# Mutations at the interface of a minibinder and an arylsulfatase

The target was an arylsulfatase from Alphaproteobacteria, or possibly one domain of it, and the starting design was a minibinder of 93 residues.

Target sequence: MPRIALVHATRLAIYPIEKAARRHWPEAEMISILDEALSIDRRASHDMPESLRARIVALATYAETTGAEGVLFTCSAFGGAIEEADRQSVLPIMKPNEAMFDAALACGDRVAMIYTFPPAAGGMEEEFRQAALAGGHNARLSSYFCEDALEAKQAGHHAEHDRLIARTAQQIEDADVIMLAQFSMADAAEEVRKHCAVPVLSSPDAAVTEMRRRVEAQARVVAC

Starting design: MTPRRAAAFIYELFFEKGFYVGDFPKAREEANEFIRRWAENDPEGKAYFEGGTLTITDISEDDDGRIKVTFVLKRDGEEEEYSLYLDDDDDDR

This is the structural model for those sequences.
Amino acid sequence: MPRIALVHATRLAIYPIEKAARRHWPEAEMISILDEALSIDRRASHDMPESLRARIVALATYAETTGAEGVLFTCSAFGGAIEEADRQSVLPIMKPNEAMFDAALACGDRVAMIYTFPPAAGGMEEEFRQAALAGGHNARLSSYFCEDALEAKQAGHHAEHDRLIARTAQQIEDADVIMLAQFSMADAAEEVRKHCAVPVLSSPDAAVTEMRRRVEAQARVVAC
Amino acid sequence: MTPRRAAAFIYELFFEKGFYVGDFPKAREEANEFIRRWAENDPEGKAYFEGGTLTITDISEDDDGRIKVTFVLKRDGEEEEYSLYLDDDDDDR
Repeated sequence: MPRIALVHATRLAIYPIEKAARRHWPEAEMISILDEALSIDRRASHDMPESLRARIVALATYAETTGAEGVLFTCSAFGGAIEEADRQSVLPIMKPNEAMFDAALACGDRVAMIYTFPPAAGGMEEEFRQAALAGGHNARLSSYFCEDALEAKQAGHHAEHDRLIARTAQQIEDADVIMLAQFSMADAAEEVRKHCAVPVLSSPDAAVTEMRRRVEAQARVVAC
Repeated sequence: MTPRRAAAFIYELFFEKGFYVGDFPKAREEANEFIRRWAENDPEGKAYFEGGTLTITDISEDDDGRIKVTFVLKRDGEEEEYSLYLDDDDDDR
């Protein structure tokens, strides 16, 4: 039973990842490590200070000492520090959105993103652009706002939330793949897939799926 | 902007920006500053709030450990107070 450490900067990220783990990797033991000061300290400085970078590396190291076979950070503002922790470790250490972005880039050059929270769209777009550049992809990202979906989700109208996102997806004509930008959108993927011919991806599901692949691949090497 | 839409926006804002960190007055101040700046200076923000004002007036923890956010919407000269909980939506999950 593999142990995976989930490292969070906010309590709100815990449930979406645990839910994805139950869907895609119920055999894994997911343990959560929460450092709420990460968000405060990150916002206190425009640049990432060395002490905060070192703390991300220390959290990854601590997670390894618990017997974790992989580490997933659910906080995206620390990407460079998480990458540094991964380079220093023999275990897979992953950023929250990297698996979704890599999977989308593997599908083709025409990537669509549906988002429900406009203030976050620009950051997601920049992060995707950086992933495409790093992988040598000539990809194009087109972003589509689904205006009423957050309201439906908050009201407990889950079927309406899913249908609104699926309706937005049906208006997308020239995409090889669709990404659902917010973690809160992950539950909508199944409904969207009923109405789309292209792959539909979310970060919680993609991250757990890729973490499973990496951990199982490493276990095969060790067992030989 | 409706009260439900405002509540959903606040929830996702806290998720995305991590404003909740055990210091409720600071989280309130930072979230309000973000909302104000985005509504005033960003074309998408200006359009999103279209003539209304959203202000967080309180963040507190109830006896069950649930975090409650109280906010005021000001629209068309009217001002009304609402609240939401920052819990995950797990009613049917």

All structures and binding effects described here were computed rather than measured.

The binder lay against the target mainly through its first helix. At one end, its R4 and R5 met the region around target E151. Further along, its F9, E12, L13 and E16 gathered around target F117, while its F15 rested on target L12, A13 and F183. The following loop reached target R11, E36, I40 and R43, and aromatic residues from the second and third helices covered target P118 and P119. Each trial was compared with the parent sequence, the best design up to that point.

Trial 1. The mutation was F to W at position 15, in the first helix, where phenylalanine touched target L12, A13 and F183. For this variant, predicted affinity fell relative to the parent sequence. Tryptophan kept target L12 and reached P16 but lost A13 and F183, suggesting that the larger ring could not settle into the same nonpolar recess.

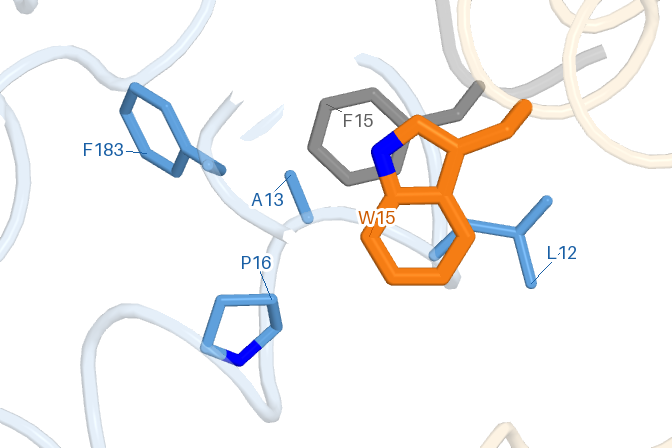
F to W at position 15, with the old side chain gray, the new one orange, and target L12, A13, P16 and F183 blue. Throughout, dashed lines are the polar contacts of just the one model drawn; the text goes by what most predictions agree on, which may be fewer bonds.

Trial 2. The mutations were R to E at positions 4 and 5, F to D at position 15, and W to Y at position 38. Between them, the arginines had touched target E147, E151 and A155; phenylalanine had filled its recess, and tryptophan had covered target P118 and P119. The combination was expected to weaken binding greatly. No reliable placement emerged. Acids facing an acidic patch and a charge in a nonpolar site were plausible causes, though their effects could not be separated.

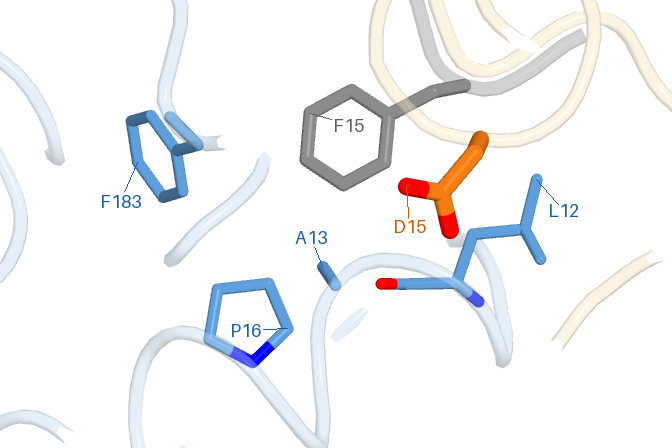
F to D at position 15, with the variant laid onto the earlier pose beside target L12, A13, P16 and F183.

Trial 3. The mutation was V to L at position 21, a loop site touching target E36 and I40. Under this change, predicted affinity went up, and the variant became the parent sequence. Leucine lay against target R11 instead, as did binder I67. The longer side chain may have reached the arginine's hydrocarbon stem more easily.

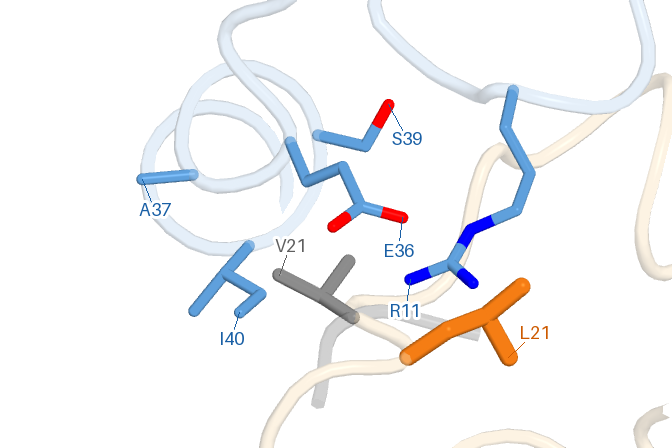
V to L at position 21, with target R11, E36, A37, S39 and I40.

Trial 4. The mutations were L to E at position 13, G to Y at position 18, E to M at position 44, and L to Q at position 84. In the parent sequence, these residues respectively touched target F117, made a backbone hydrogen bond to S39, rested on P118 and grazed Q154. The set was expected to weaken the complex severely, and the binder could not be placed with confidence. Charge beside target F117 or crowding in the loop might have contributed.

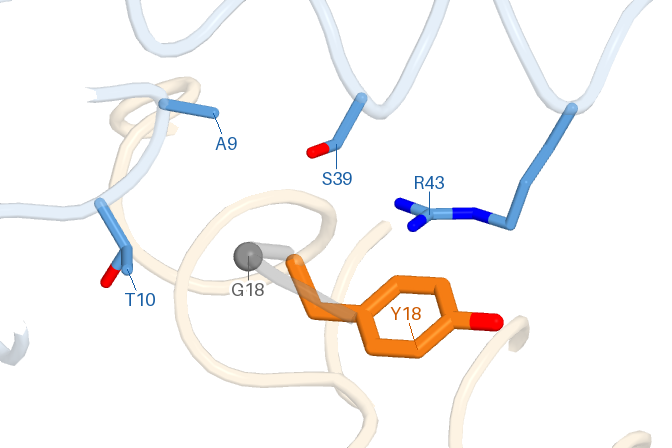
G to Y at position 18, with the variant laid onto the earlier pose beside target A9, T10, S39 and R43.

Trial 5. The mutations were L to F at position 13, G to Q at position 18, F to D at position 19, and L to Y at position 21. The old residues had contacted target F117, S39, R43 and R11, respectively. What the set did, in the model, was reduce binding sharply. The bound arrangement was uncertain; so many neighbouring changes may have reshaped the loop.

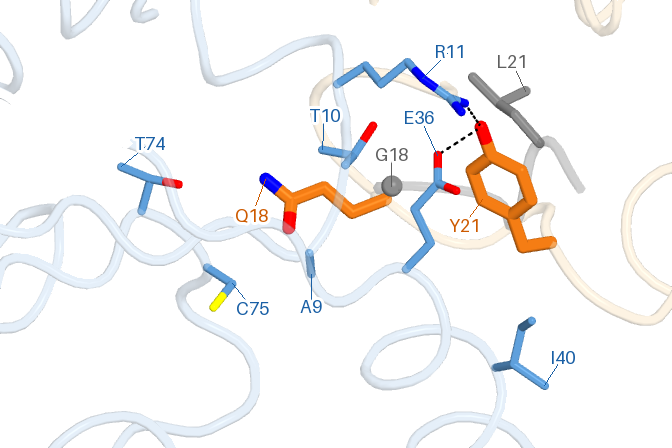
G to Q at position 18 and L to Y at position 21, with target residues including R11, E36 and I40.

Trial 6. The mutation was F to E at position 19, where the loop's phenylalanine lay against target R43. With this change, affinity was predicted to decrease steeply. Glutamate formed a salt bridge with that arginine, and binder F15 gained contact with target P16. An ion pair, whose partners must shed water, was apparently a poor substitute for a ring against arginine.

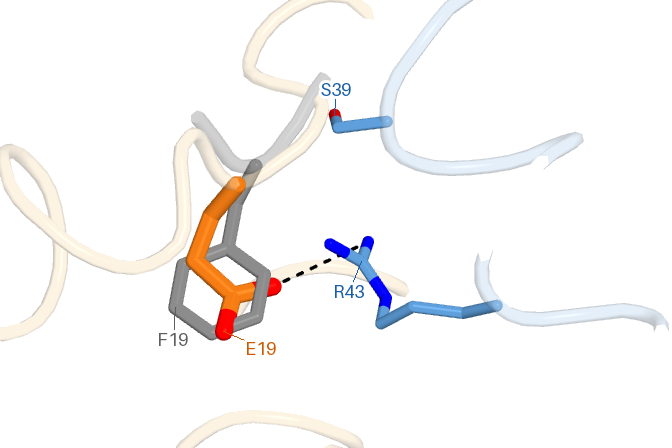
F to E at position 19, with target S39 and R43.

Trial 7. The mutation was E to Y at position 16, in the first helix, where glutamate touched target F117 and A120. For this variant, computed affinity rose, and it became the parent sequence. Tyrosine kept both contacts, added target P119 and hydrogen-bonded to that proline's backbone. An uncharged side chain probably suited this largely nonpolar patch better than a carboxylate.

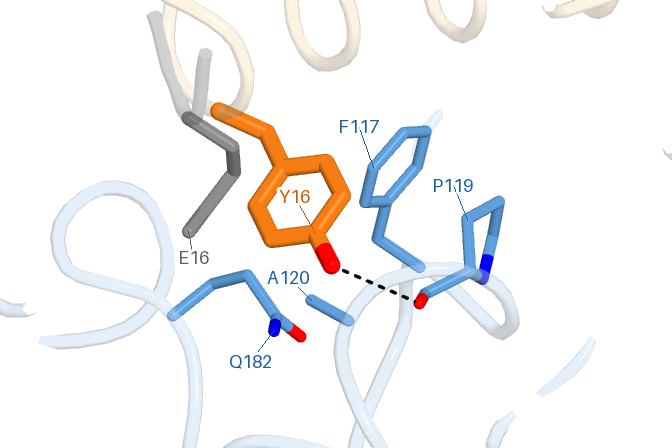
E to Y at position 16, with target F117, P119, A120 and Q182.

Trial 8. The mutation was F to D at position 19, replacing the ring against target R43. It was expected to weaken binding greatly. Aspartate formed a salt bridge with the arginine, and binder G18 gained a backbone hydrogen bond to target S39. However, binder K17 came near the like charge of target R43, and binder L21 lost target R11. As with glutamate, charge pairing seemed unable to replace aromatic packing.

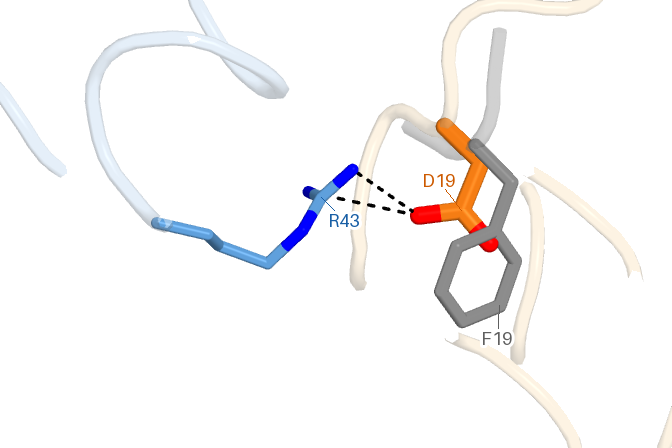
F to D at position 19, with target R43.

Trial 9. The mutations were R to Y at position 4, Y to M at position 16, K to Q at position 17, and D to Y at position 92. Arginine had touched target E151 and A155, and tyrosine target F117, P119 and A120. Lysine had made a backbone hydrogen bond to target R43, while aspartate had no lasting partner. Under these changes, predicted affinity went up, and all four entered the parent sequence. Binder Y4 added target Q154, binder Y92 met target Y15, and binder Y11 met target L12. Methionine kept the packing at position 16 without the hydrogen bond, and glutamine kept the backbone bond. Broader packing may have explained the gain, but no single mutation could be credited.

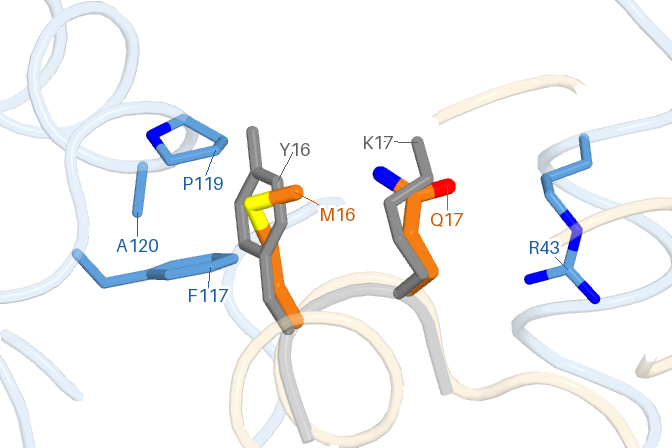
Y to M at position 16 and K to Q at position 17, with target R43, F117, P119 and A120.

Trial 10. The mutations were Y to G at position 11, F to I at position 15, W to Q at position 38, and E to L at position 44. Tyrosine had touched target L12, phenylalanine its recess, and tryptophan both prolines; glutamate had brushed target Y115 and P118. What the set did was greatly reduce predicted binding. Glycine had no steady partner, isoleucine kept only target L12, and glutamine only target P119, although leucine settled against target Y115 and P118. Binder E12 also lost its hydrogen bond to target S184. The scattered losses probably outweighed the local gain.

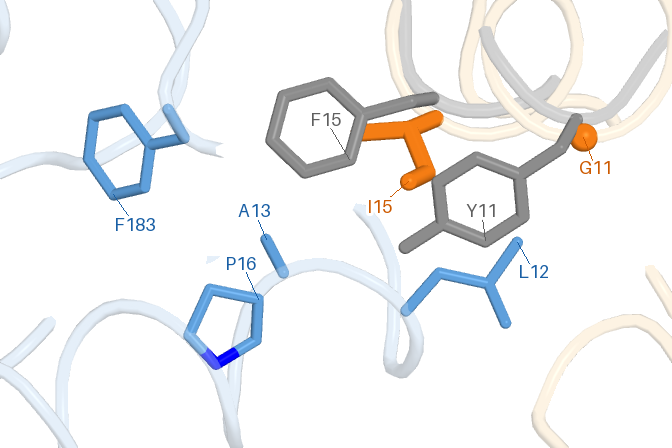
F to I at position 15 and Y to G at position 11, with target L12, A13, P16 and F183.

Trial 11. The mutation was Y to K at position 4, where the ring spanned target E151, Q154 and A155. With this change, affinity was expected to decrease sharply. Lysine kept only target E151, and binder T2, A7 and Y11 also lost contacts. The ring may have seated this end of the helix in a way that a complementary charge could not.

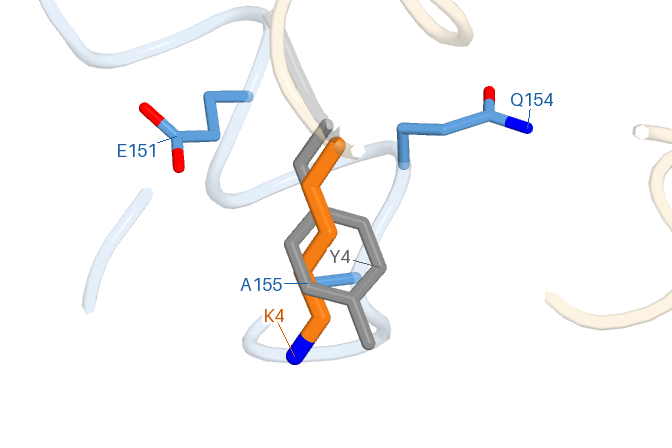
Y to K at position 4, with target E151, Q154 and A155.

Trial 12. The mutations were E to V at position 12, M to G at position 16, F to Q at position 19, and D to Y at position 91. Glutamate had touched target F117 and L150 and hydrogen-bonded to S184, while methionine had covered target F117, P119 and A120. Phenylalanine had lain on target R43, and aspartate had grazed target Y15. For this variant, predicted affinity fell far below that of the parent sequence. No dependable pose was found, perhaps because several central contacts were disturbed together.

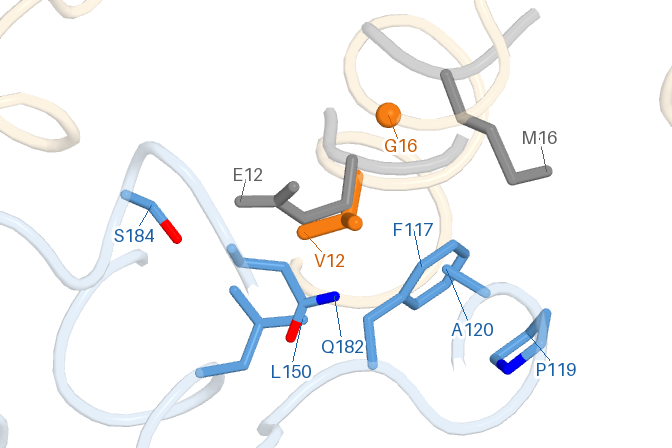
E to V at position 12 and M to G at position 16, with target residues including F117, P119, L150 and S184.

Trial 13. The mutation was Y to S at position 11, where the first helix touched target L12. It was expected to leave binding about as it was, and the parent sequence was retained. Serine only brushed target Q154, while binder D91 gained a hydrogen bond to target H158. Either the ring had contributed little or the new bond offset its loss.

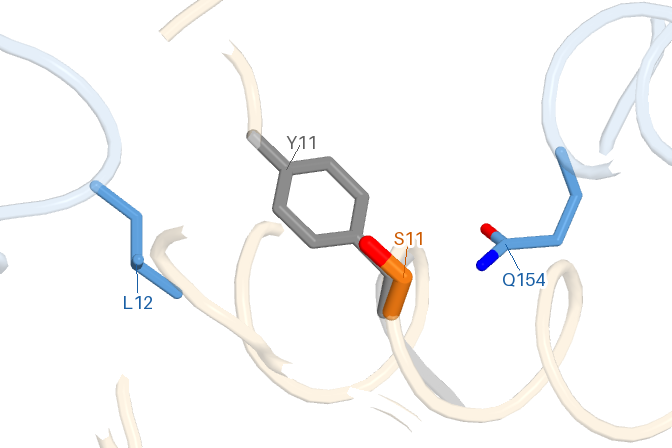
Y to S at position 11, with target L12 and Q154.

Trial 14. The mutation was E to R at position 30, in the second helix, where glutamate formed a salt bridge with target R43. Under this change, computed affinity went down steeply. The two arginines now lay close together, so repulsion had probably replaced attraction.

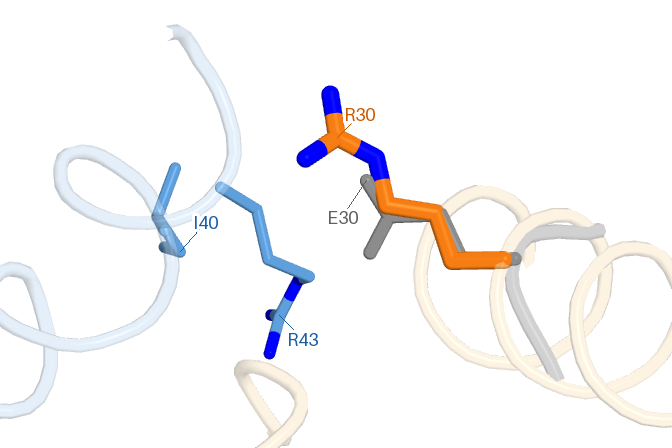
E to R at position 30, with target I40 and R43.

Trial 15. The mutation was Y to D at position 92, restoring the starting residue where the binder's tail touched target Y15. It was expected to leave the strength of the complex essentially unchanged, and was not kept. Aspartate still lay against target Y15, suggesting that the ring at position 92 had supplied little of the gain in trial 9.

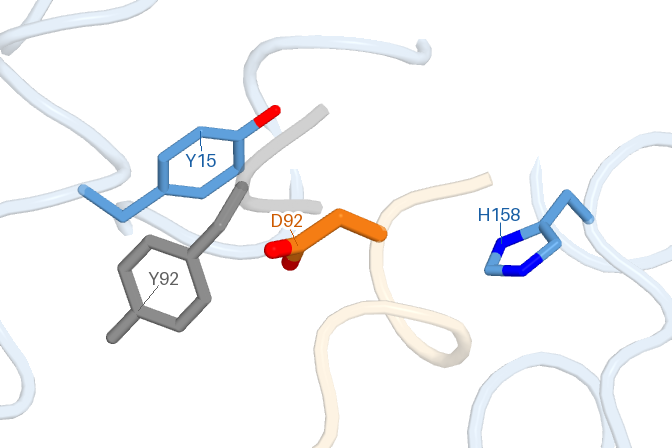
Y to D at position 92, with the old binder laid onto the new pose beside target Y15 and H158.

Trial 16. The mutation was F to L at position 34, where the second helix touched target P119. What it did, in the model, was reduce binding greatly. Leucine made no lasting contact with the target, suggesting that the ring's reach and flat face mattered beyond its hydrophobicity.

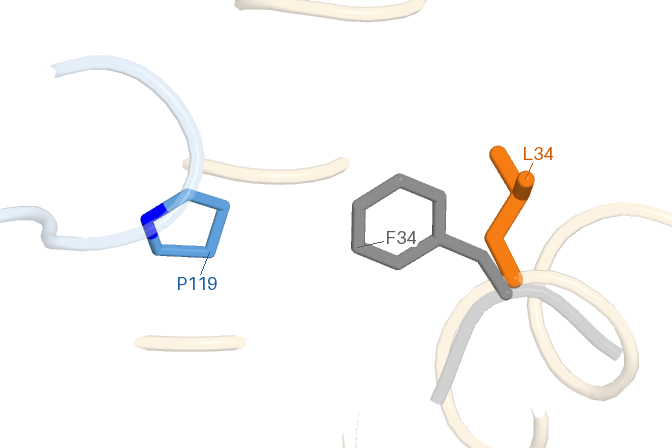
F to L at position 34, with target P119.

The best design was that of trial 9, predicted to bind far better than the start and with a confidently modelled interface. Its net mutations were R to Y at position 4, E to M at position 16, K to Q at position 17, V to L at position 21, and D to Y at position 92.

Final design: MTPYRAAAFIYELFFMQGFYLGDFPKAREEANEFIRRWAENDPEGKAYFEGGTLTITDISEDDDGRIKVTFVLKRDGEEEEYSLYLDDDDDYR

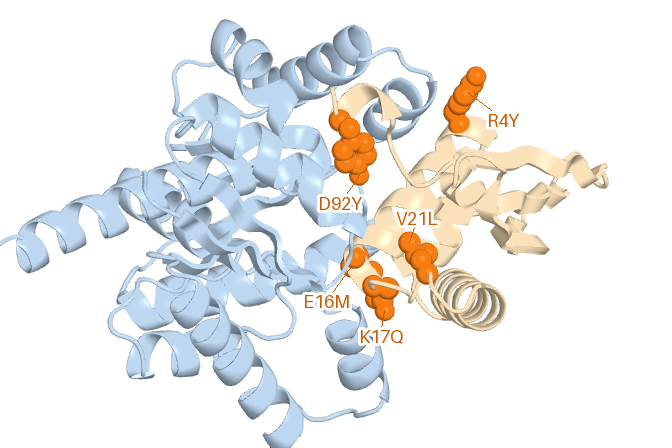
The final complex, with the target pale blue, the binder pale orange, and side chains that differ from the start as orange spheres.

Against this target, the predictions favored aromatic rings at four binder positions: tyrosine at 4 across target E151, Q154 and A155, and phenylalanine at 15 in the recess by target F183, at 19 against target R43, and at 34 against target P119. They also favored a sizeable uncharged residue at 16, leucine at 21, and an acid at 30 to pair with target R43. Binder R5, E12, L13, G18 and W38 seemed prudent to keep, although they were changed only in combinations, whereas positions 11 and 92 tolerated smaller polar residues. The predictions argued against lysine at 4, tryptophan at 15, acids at 19, positive charge at 30 and leucine at 34. Where a ring already lay against a charged target residue, they favored keeping it over supplying the opposite charge.